# Mutating an antibody Fv against the flagellar brake protein YcgR

Target, from Marinobacter c-di-GMP-binding YcgR: MQVNAGIQITDSSGETFTGTCIDLSATGMQLLVDRPMEVGATLSTRMDSADAQVAALETECEVMRCQQQDDGYLLGVNITRLAQ

Starting Fv: VH: EVQLQQSGPELVQPGASVKISCKTSGYTFTRLIIHWVKQSHGKSLEWIGGIIPLYGLASYKQSFKDKATLTVDKSSSTAYMELNSLTSEDSAVYYCATDGLLYWGQGTLVTVSA VL: DILLTQSPAILSVSPGERVSFSCRASQSVGNNLHWFQQRINGSPRLLIEYANRLLSGIPSRFSGSGSGTDFTLTINSVESEDIADYYCQQHTYYGITFGSGTKLEIK

Co-folded model of the target and the binder:
């Protein structure tokens, strides 16, 4: 599913930054971010819903791919679980 | 702990449809991803697809896109899988699983009569 | 898409022996390779996640190793309760697949 929405990303050091969620499935996401990330890196994400009455999607992910592009880095991440 | 309780065994005729339920407890339902897995007798496990209940977003293995339909009912914390146009090849045990395949239902036996 | 090949199909060993299960991926999965046990009439049980992380409550005789395409599950000293089928499983953003399985028999 194409989403093209802002997503908050927190790395394993606890640093939080913003990227764009390009697409979403039950197994993973593609994320456009402003920095490279290593394959194997773990991430937490939060994507707010446009409907304020719908909870944010919060995930635990692992980076599977990182491809440099003209306007940033395209990450392929797998969703290991949703945050509890 | 998460518990997944599946509906009971089904004996169905070829060409029919069946809808299997997977009721969850122990975690907030909208914070789960529910996966479905097929296991034919004496064979390996096959991932069918998964659903994100928060969005009702289903994703399928390509070979199951025309066979299975995944849905949820948030009010009852229940996930469903419907299998259509049943043949003997669909006779199997079907599992639901969640939290990265950590918690599994007990399985639902579907038998398509000969 | 990603094919997981397990070998051998059947392992037959005596109690107390060391046994190893092989899983090969058709393309790299990094460390996203997990191991399951399934006893007769049981649901699959996760033993090891991320190639080598032993789940809480799993006996320490179980261990995992490998990365990329070649992975191994090892039972250091087999016990009769270990009679089961063993599956490797990968989870990438492309999807989830399971290996063909290896049956462990005790002589």
């Amino acid at each position: 599913m194409q989403v093209n929405a802002g997503i908050q990303i927190t790395d394993s050091s606890g640093e939080t930054f913003t990227g764009t969620c390009i697409d979403l499935s039950a197994t993973g996401m593609q994320l456009l971010v402003d920095r490279p990330m290593e394959v194997g890196a773990t991430l937490s994400t939060r994507m707010d819903s446009a409907d304020a009455q719908v909870a944010a999607l919060e995930t635990e992910c692992e980076v599977m791919r990182c491809q440099q592009q003209d306007d940033g880095y395209l990450l392929g991440v797998n969703i290991t679980r949703l945050a509890q | 702990e998460v518990q997944l309780q599946q509906s009971g065994p089904e004996l169905v005729q070829p060409g029919a449809s069946v809808k299997i339920s997977c009721k969850t407890s122990g975690y907030t339902f909208t914070r789960l991803i529910i996966h479905w897995v097929k296991q034919s007798h004496g064979k390996s496990l096959e991932w069918i697809g998964g659903i994100i209940p928060l969005y009702g977003l289903a994703s399928y293995k390509q070979s199951f896109k025309d066979k299975a339909t995944l849905t949820v009912d948030k009010s009852s914390s229940t996930a469903y899988m419907e299998l259509n146009s049943l043949t003997s090849e669909d006779s199997a045990v079907y599992y639901c699983a969640t939290d990265g395949l950590l918690y599994w239902g007990q399985g639902t036996l579907v038998t398509v009569s000969a | 898409d990603i094919l997981l090949t397990q070998s051998p199909a059947i392992l037959s060993v005596s109690p107390g022996e060391r046994v190893s299960f092989s899983c090969r991926a058709s393309q790299s999965v990094g460390n996203n390779l997990h191991w399951f046990q399934q006893r007769i009439n049981g649901s699959p049980r996760l033993l090891i996640e991320y190639a080598n992380r032993l789940l809480s409550g799993i006996p320490s005789r179980f261990s995992g190793s490998g990365s990329g395409t070649d992975f191994t599950l090892t039972i250091n000293s087999v016990e009769s309760e270990d009679i089961a089928d063993y599956y490797c499983q990968q989870h990438t953003y492309y999807g989830i697949t399971f290996g063909s399985g290896t049956k462990l028999e005790i002589k």

Numbering is sequential along each chain; binder residues are marked VH or VL, and unmarked residues belong to the target. At the start, VH CDR-H2 covers a hydrophobic patch around L24, A26 and L57, while CDR-H1 reaches L82 and Q84. VL meets T27, E62, M64 and N78. All structures and binding changes here are computed, with none measured in the lab.

## Step 1: VL V29I and T92S

VL V29 (CDR-L1) has no steady target contact, and VL T92 (CDR-L3) packs on M64. Predicted binding seems level with the running best. The isoleucine makes no steady contact either and the serine only grazes M64, suggesting that this packing matters little. Neither mutation is kept.

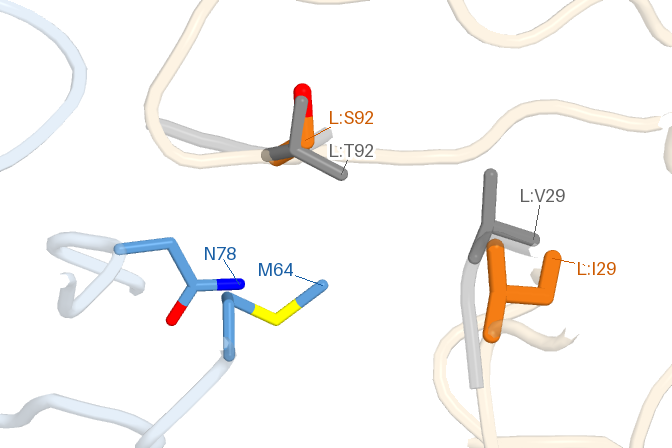
VL V29I and T92S near M64 and N78, with old side chains gray, new ones orange and target residues blue. The close-ups each come from a single predicted structure, whose polar contacts are dashed; the text follows the consensus of the predictions, so the two can differ.

## Step 2: VH D99Y

VH D99 (CDR-H3) forms a salt bridge with R81. Against the running best, the prediction is worse. Tyrosine packs on R81, but a bulky neutral ring probably cannot make up for the charge pair. Aspartate stays.

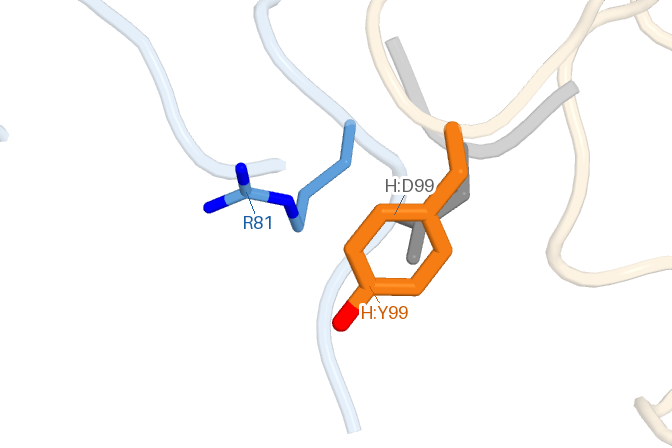
VH D99Y beside R81.

## Step 3: VL Y50S

VL Y50 (CDR-L2) rests on T80. The variant is predicted to bind about as tightly as the running best. Serine loses the contact, so the ring looks dispensable. The running best is unchanged.

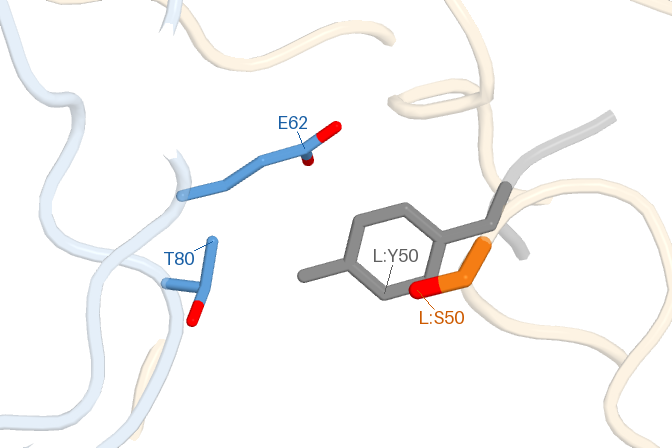
VL Y50S with E62 and T80.

## Step 4: VL N32H

VL N32 (CDR-L1) hydrogen-bonds to E62 and N78. Computed binding strength seems lower than for the running best. Histidine retains both bonds and adds packing on E62 and M64, so its contacts do not explain the loss. It is dropped.

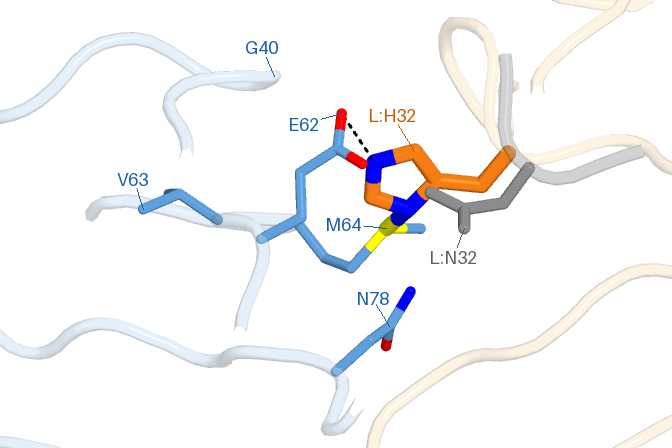
VL N32H among E62, M64 and N78.

## Step 5: VH T30M and L54Y

VH T30 (CDR-H1) brushes L82, while VH L54 (CDR-H2) packs on V54, A55 and L57. The pair is predicted worse than the running best and is set aside. Methionine still only brushes L82. Tyrosine packs on A55 and bonds to its backbone but leaves V54 and L57. Lost hydrophobic cover may contribute, though the mutations cannot be separated.

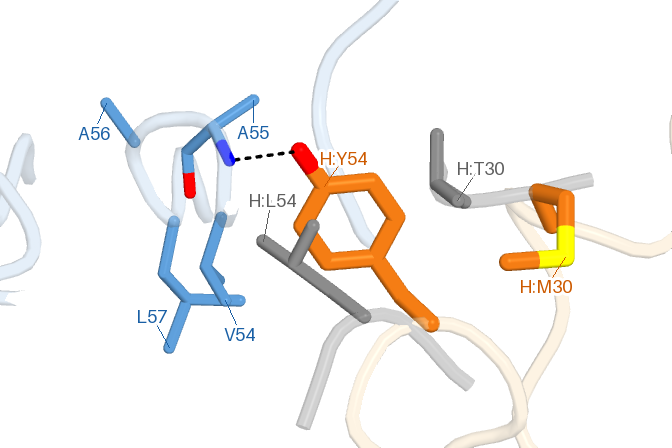
VH L54Y and T30M, with V54, A55 and L57.

## Step 6: VH D99W and VL N32Y

These replace the partner of R81 and the partner of E62 and N78. The variant is expected to bind far less tightly than the running best. Tryptophan packs on R81 and Q84; tyrosine packs on E62 and bonds to the G40 backbone. Giving up the original polar pairings for large rings is a plausible cause. Both are discarded.

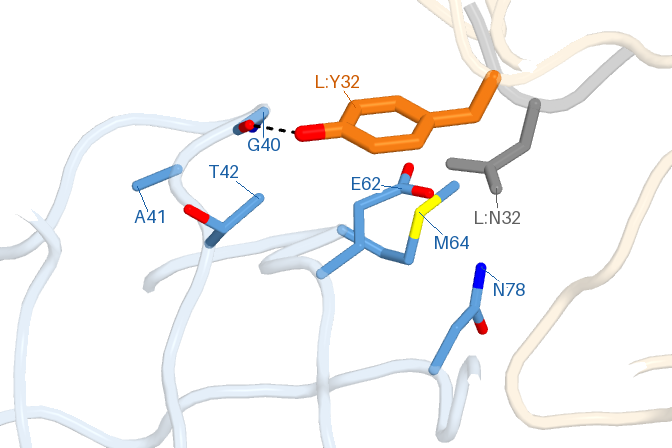
VL N32Y near G40, E62 and N78.

## Step 7: VL G30N and H91M

VL G30 (CDR-L1) has no steady contact. VL H91 (CDR-L3) bonds to the backbones of T27 and I79, and through its own backbone to N78. Predicted binding strength is far higher, and this becomes the running best.

The asparagine just reaches V39, V63 and M64, and the methionine only skims T27 and N78. Elsewhere, VH Y55 gains packing on V54 and a bond to the L57 backbone, while VH L54 loses V54 and A55. The benefit may come from the Fv settling differently, and neither mutation can be credited alone.

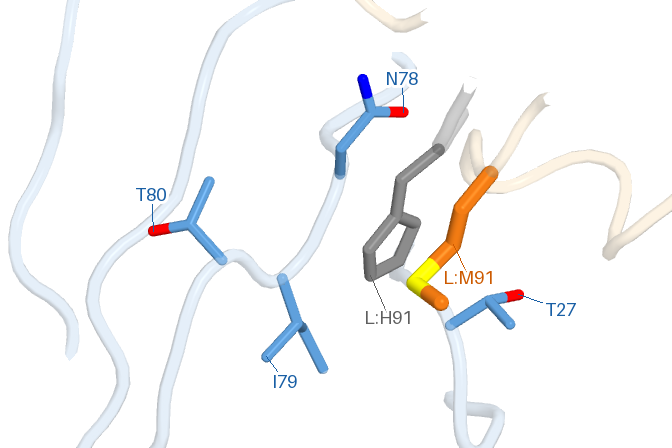
VL H91M with T27, N78 and I79.

## Step 8: VH G50K and VL N32R

VH G50 (CDR-H2) lies at the edge of contact with A26, and VL N32 now bonds only to E62. Against the running best, the prediction is far worse. The model cannot place this variant reliably, so new contacts are unknown. Long, charged side chains may crowd these sites. Neither is kept.

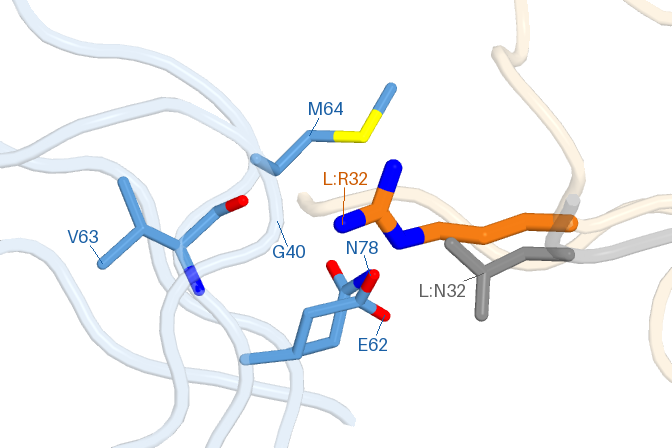
VL N32R near E62 and N78, with the variant laid onto the earlier design's pose.

## Step 9: VH L54N

VH L54 now packs on L57. The variant is predicted to bind far less tightly than the running best. Asparagine touches V54 and bonds to the A55 backbone, but leaves L57, and neighboring VH Y55 loses both contacts gained in step 7. A polar group probably suits this hydrophobic patch poorly. Leucine stays.

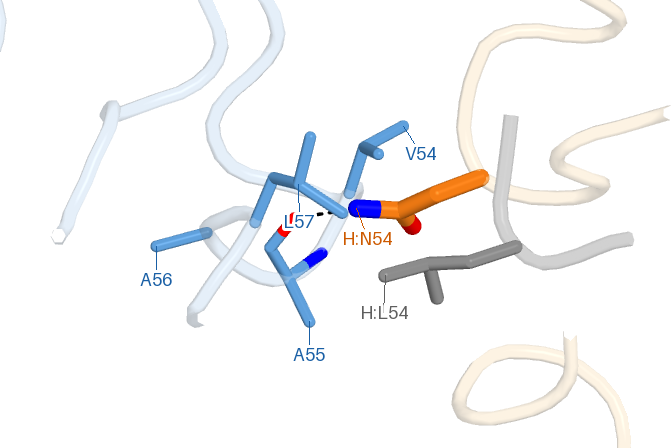
VH L54N beside V54, A55 and L57.

## Step 10: VL G95L

VL G95 (CDR-L3) grazes T27. Modelled binding seems weaker than for the running best. Leucine adds no real packing, and VH Y55 again loses those contacts. The loop may need glycine's backbone freedom, so the mutation perhaps acts indirectly. Glycine stays.

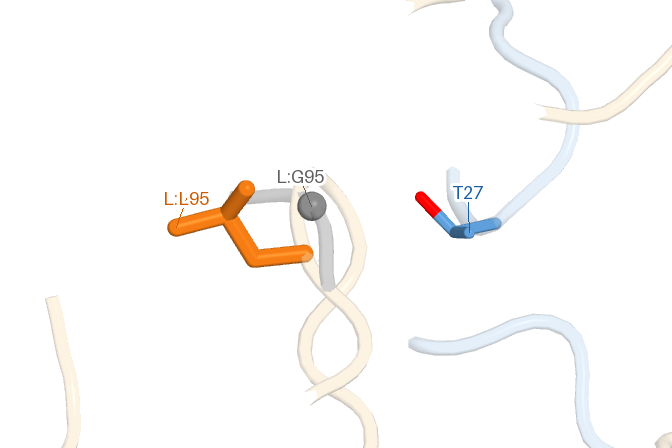
VL G95L next to T27.

## Step 11: VH R31L

VH R31 (CDR-H1) packs on Q84, without the hydrogen bonds it had at the start. The prediction is better, and the variant becomes the running best. Leucine makes the same contact, so the contact alone does not explain the gain. It may simply be cheaper to bury than a flexible, charged arginine.

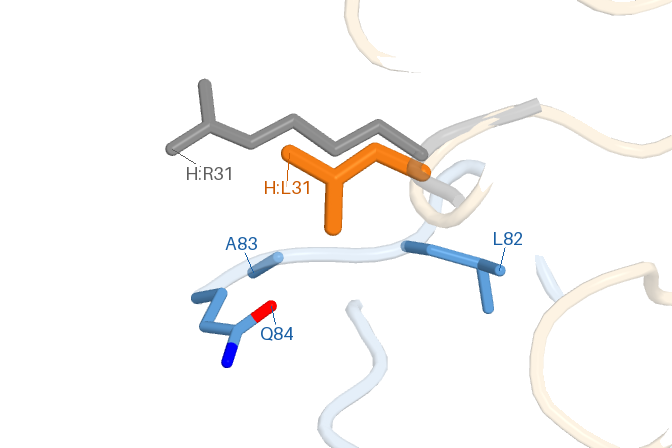
VH R31L with L82, A83 and Q84.

## Step 12: VH L54P and VL Y93E

VH L54 packs on A55 and L57. VL Y93 (CDR-L3) lies across G28, Q30, M64, G76 and V77, with backbone bonds to T27 and N78. The variant is expected to bind about as tightly as the running best, which stands. Proline has no steady contact, while glutamate keeps G28 and G76 and forms a salt bridge with R65. That charge pair may offset the lost packing.

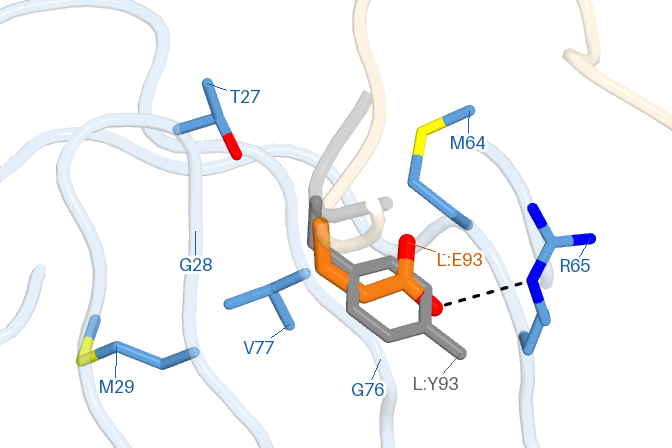
VL Y93E near G28, R65 and G76.

## Step 13: VL T92D and Y93E

VL T92 packs on M64 and N78 and, like VL Y93, bonds through its backbone to T27. Predicted strength seems level with the running best. Both acids pair with R65 and preserve the T27 bonds, apparently an even trade for the reduced packing. Neither is carried forward.

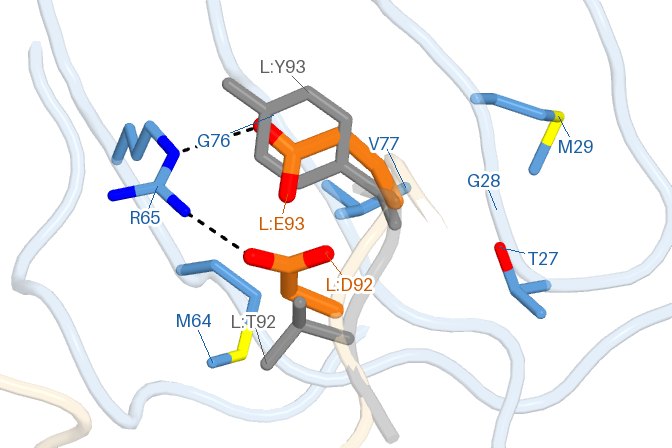
VL T92D and Y93E with T27, M64 and R65.

## Step 14: VH L57V

VH L57 (CDR-H2) packs on M1 and L24. The prediction is equivalent to the running best. Valine reaches both, so a shorter hydrophobic side chain seems sufficient. Leucine is retained.

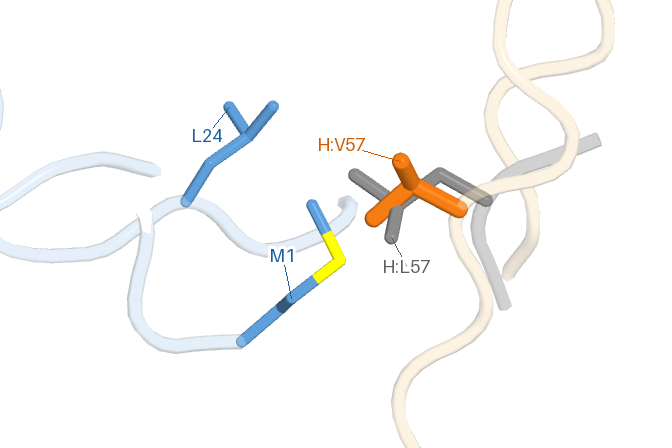
VH L57V against M1 and L24.

## Step 15: VH G100T

VH G100 (CDR-H3) makes no steady contact. The variant is predicted to bind less tightly than the running best and is dropped. Threonine scarcely reaches T80, and its branched side chain may strain this short loop.

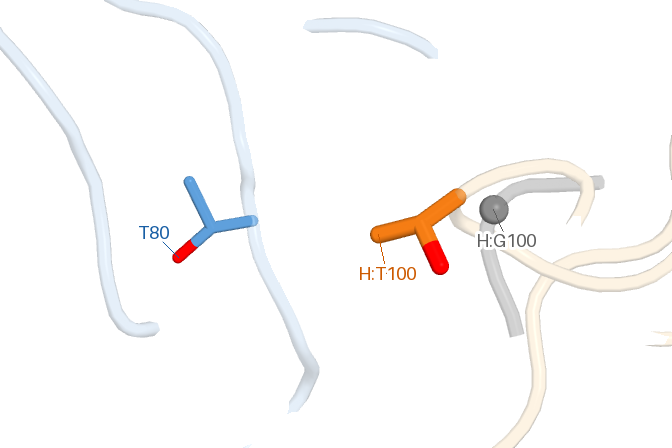
VH G100T near T80.

## Step 16: VH D99T and VL N32H

VH D99 no longer holds R81, and VL N32 bonds to E62. Computed binding seems level with the running best, which stays. Threonine brushes T80 and R81. Histidine bonds to E62 and N78 and packs on M64, which VL T92 and Y93 release. The contrast with step 4 could reflect the changed background or the accompanying threonine.

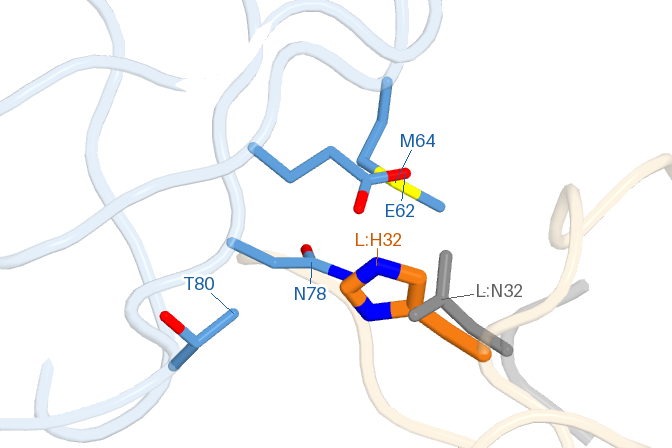
VL N32H with E62, M64 and N78.

## Step 17: VH L32F and VL Y94N

VH L32 (CDR-H1) grazes L82, and VL Y94 (CDR-L3) hydrogen-bonds to R65. Against the running best, the prediction is far worse. Phenylalanine adds no contact, asparagine loses R65, and VL T92 and Y93 come off M64. A disturbed CDR-L3 is plausible, though the phenylalanine could also contribute. Both are discarded.

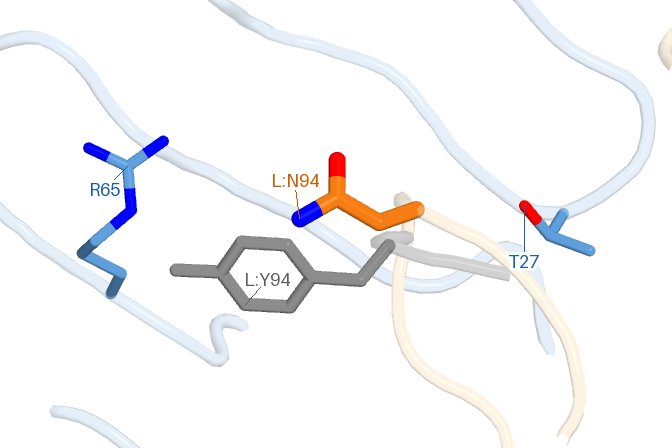
VL Y94N near T27 and R65.

## Step 18: VL T92R and I96N

VL T92 packs on M64 and N78 and bonds to T27, on which VL I96 (CDR-L3) packs. The variant is expected to bind far less tightly than the running best. Arginine keeps M64, but asparagine loses T27, and the backbone bonds from VL 92 and 93 to T27 disappear. That loosened grip, perhaps with repulsion from R65, may explain the drop. Neither is kept.

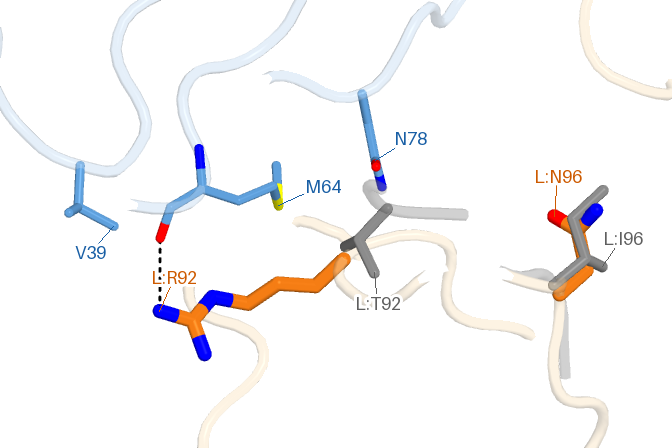
VL T92R and I96N with M64 and N78, the old binder laid onto the new pose.

## Final design and what the target wants

The best design comes from step 11 and carries VH R31L with VL G30N and H91M. It is predicted to bind far better than the start, with a confidently modelled interface.

Final Fv: VH: EVQLQQSGPELVQPGASVKISCKTSGYTFTLLIIHWVKQSHGKSLEWIGGIIPLYGLASYKQSFKDKATLTVDKSSSTAYMELNSLTSEDSAVYYCATDGLLYWGQGTLVTVSA VL: DILLTQSPAILSVSPGERVSFSCRASQSVNNNLHWFQQRINGSPRLLIEYANRLLSGIPSRFSGSGSGTDFTLTINSVESEDIADYYCQQMTYYGITFGSGTKLEIK

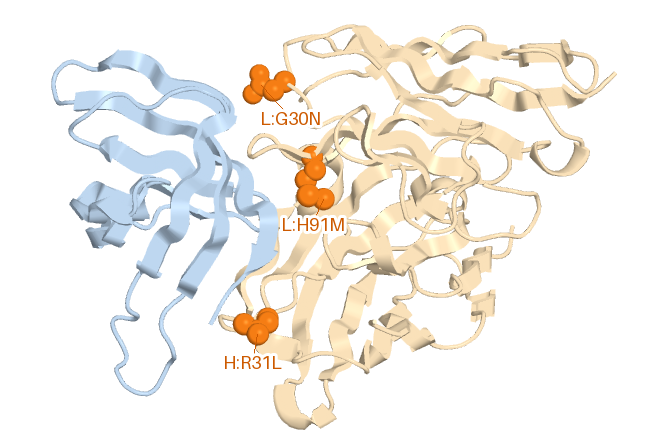
The final complex, with the target pale blue, the binder pale orange and side chains that differ from the start as orange spheres.

On VH, the predictions favor nonpolar packing: leucine at 31 against Q84, VH I33 and I52 around A26, VH L54 and Y55 over the V54–L57 stretch, and leucine or valine at 57 against M1 and L24. VH Y55 and S59 add bonds to the target backbone.

On VL, they favor the N30 and M91 pair, asparagine at 32 facing E62, and a CDR-L3 that holds T27 through the backbone of VL 92 and 93 and the side chain of VL I96. VL Y93 supplies broad packing and VL Y94 bonds to R65. Acids at VL 92 and 93 are tolerated without a predicted gain.

The predictions disfavor asparagine at VH 54, tyrosine at VH 99, leucine for VL G95 and threonine for VH G100. Paired mutations also argue, less directly, against long or bulky side chains at VH 50 and VL 32, and against giving up VL Y94 or I96.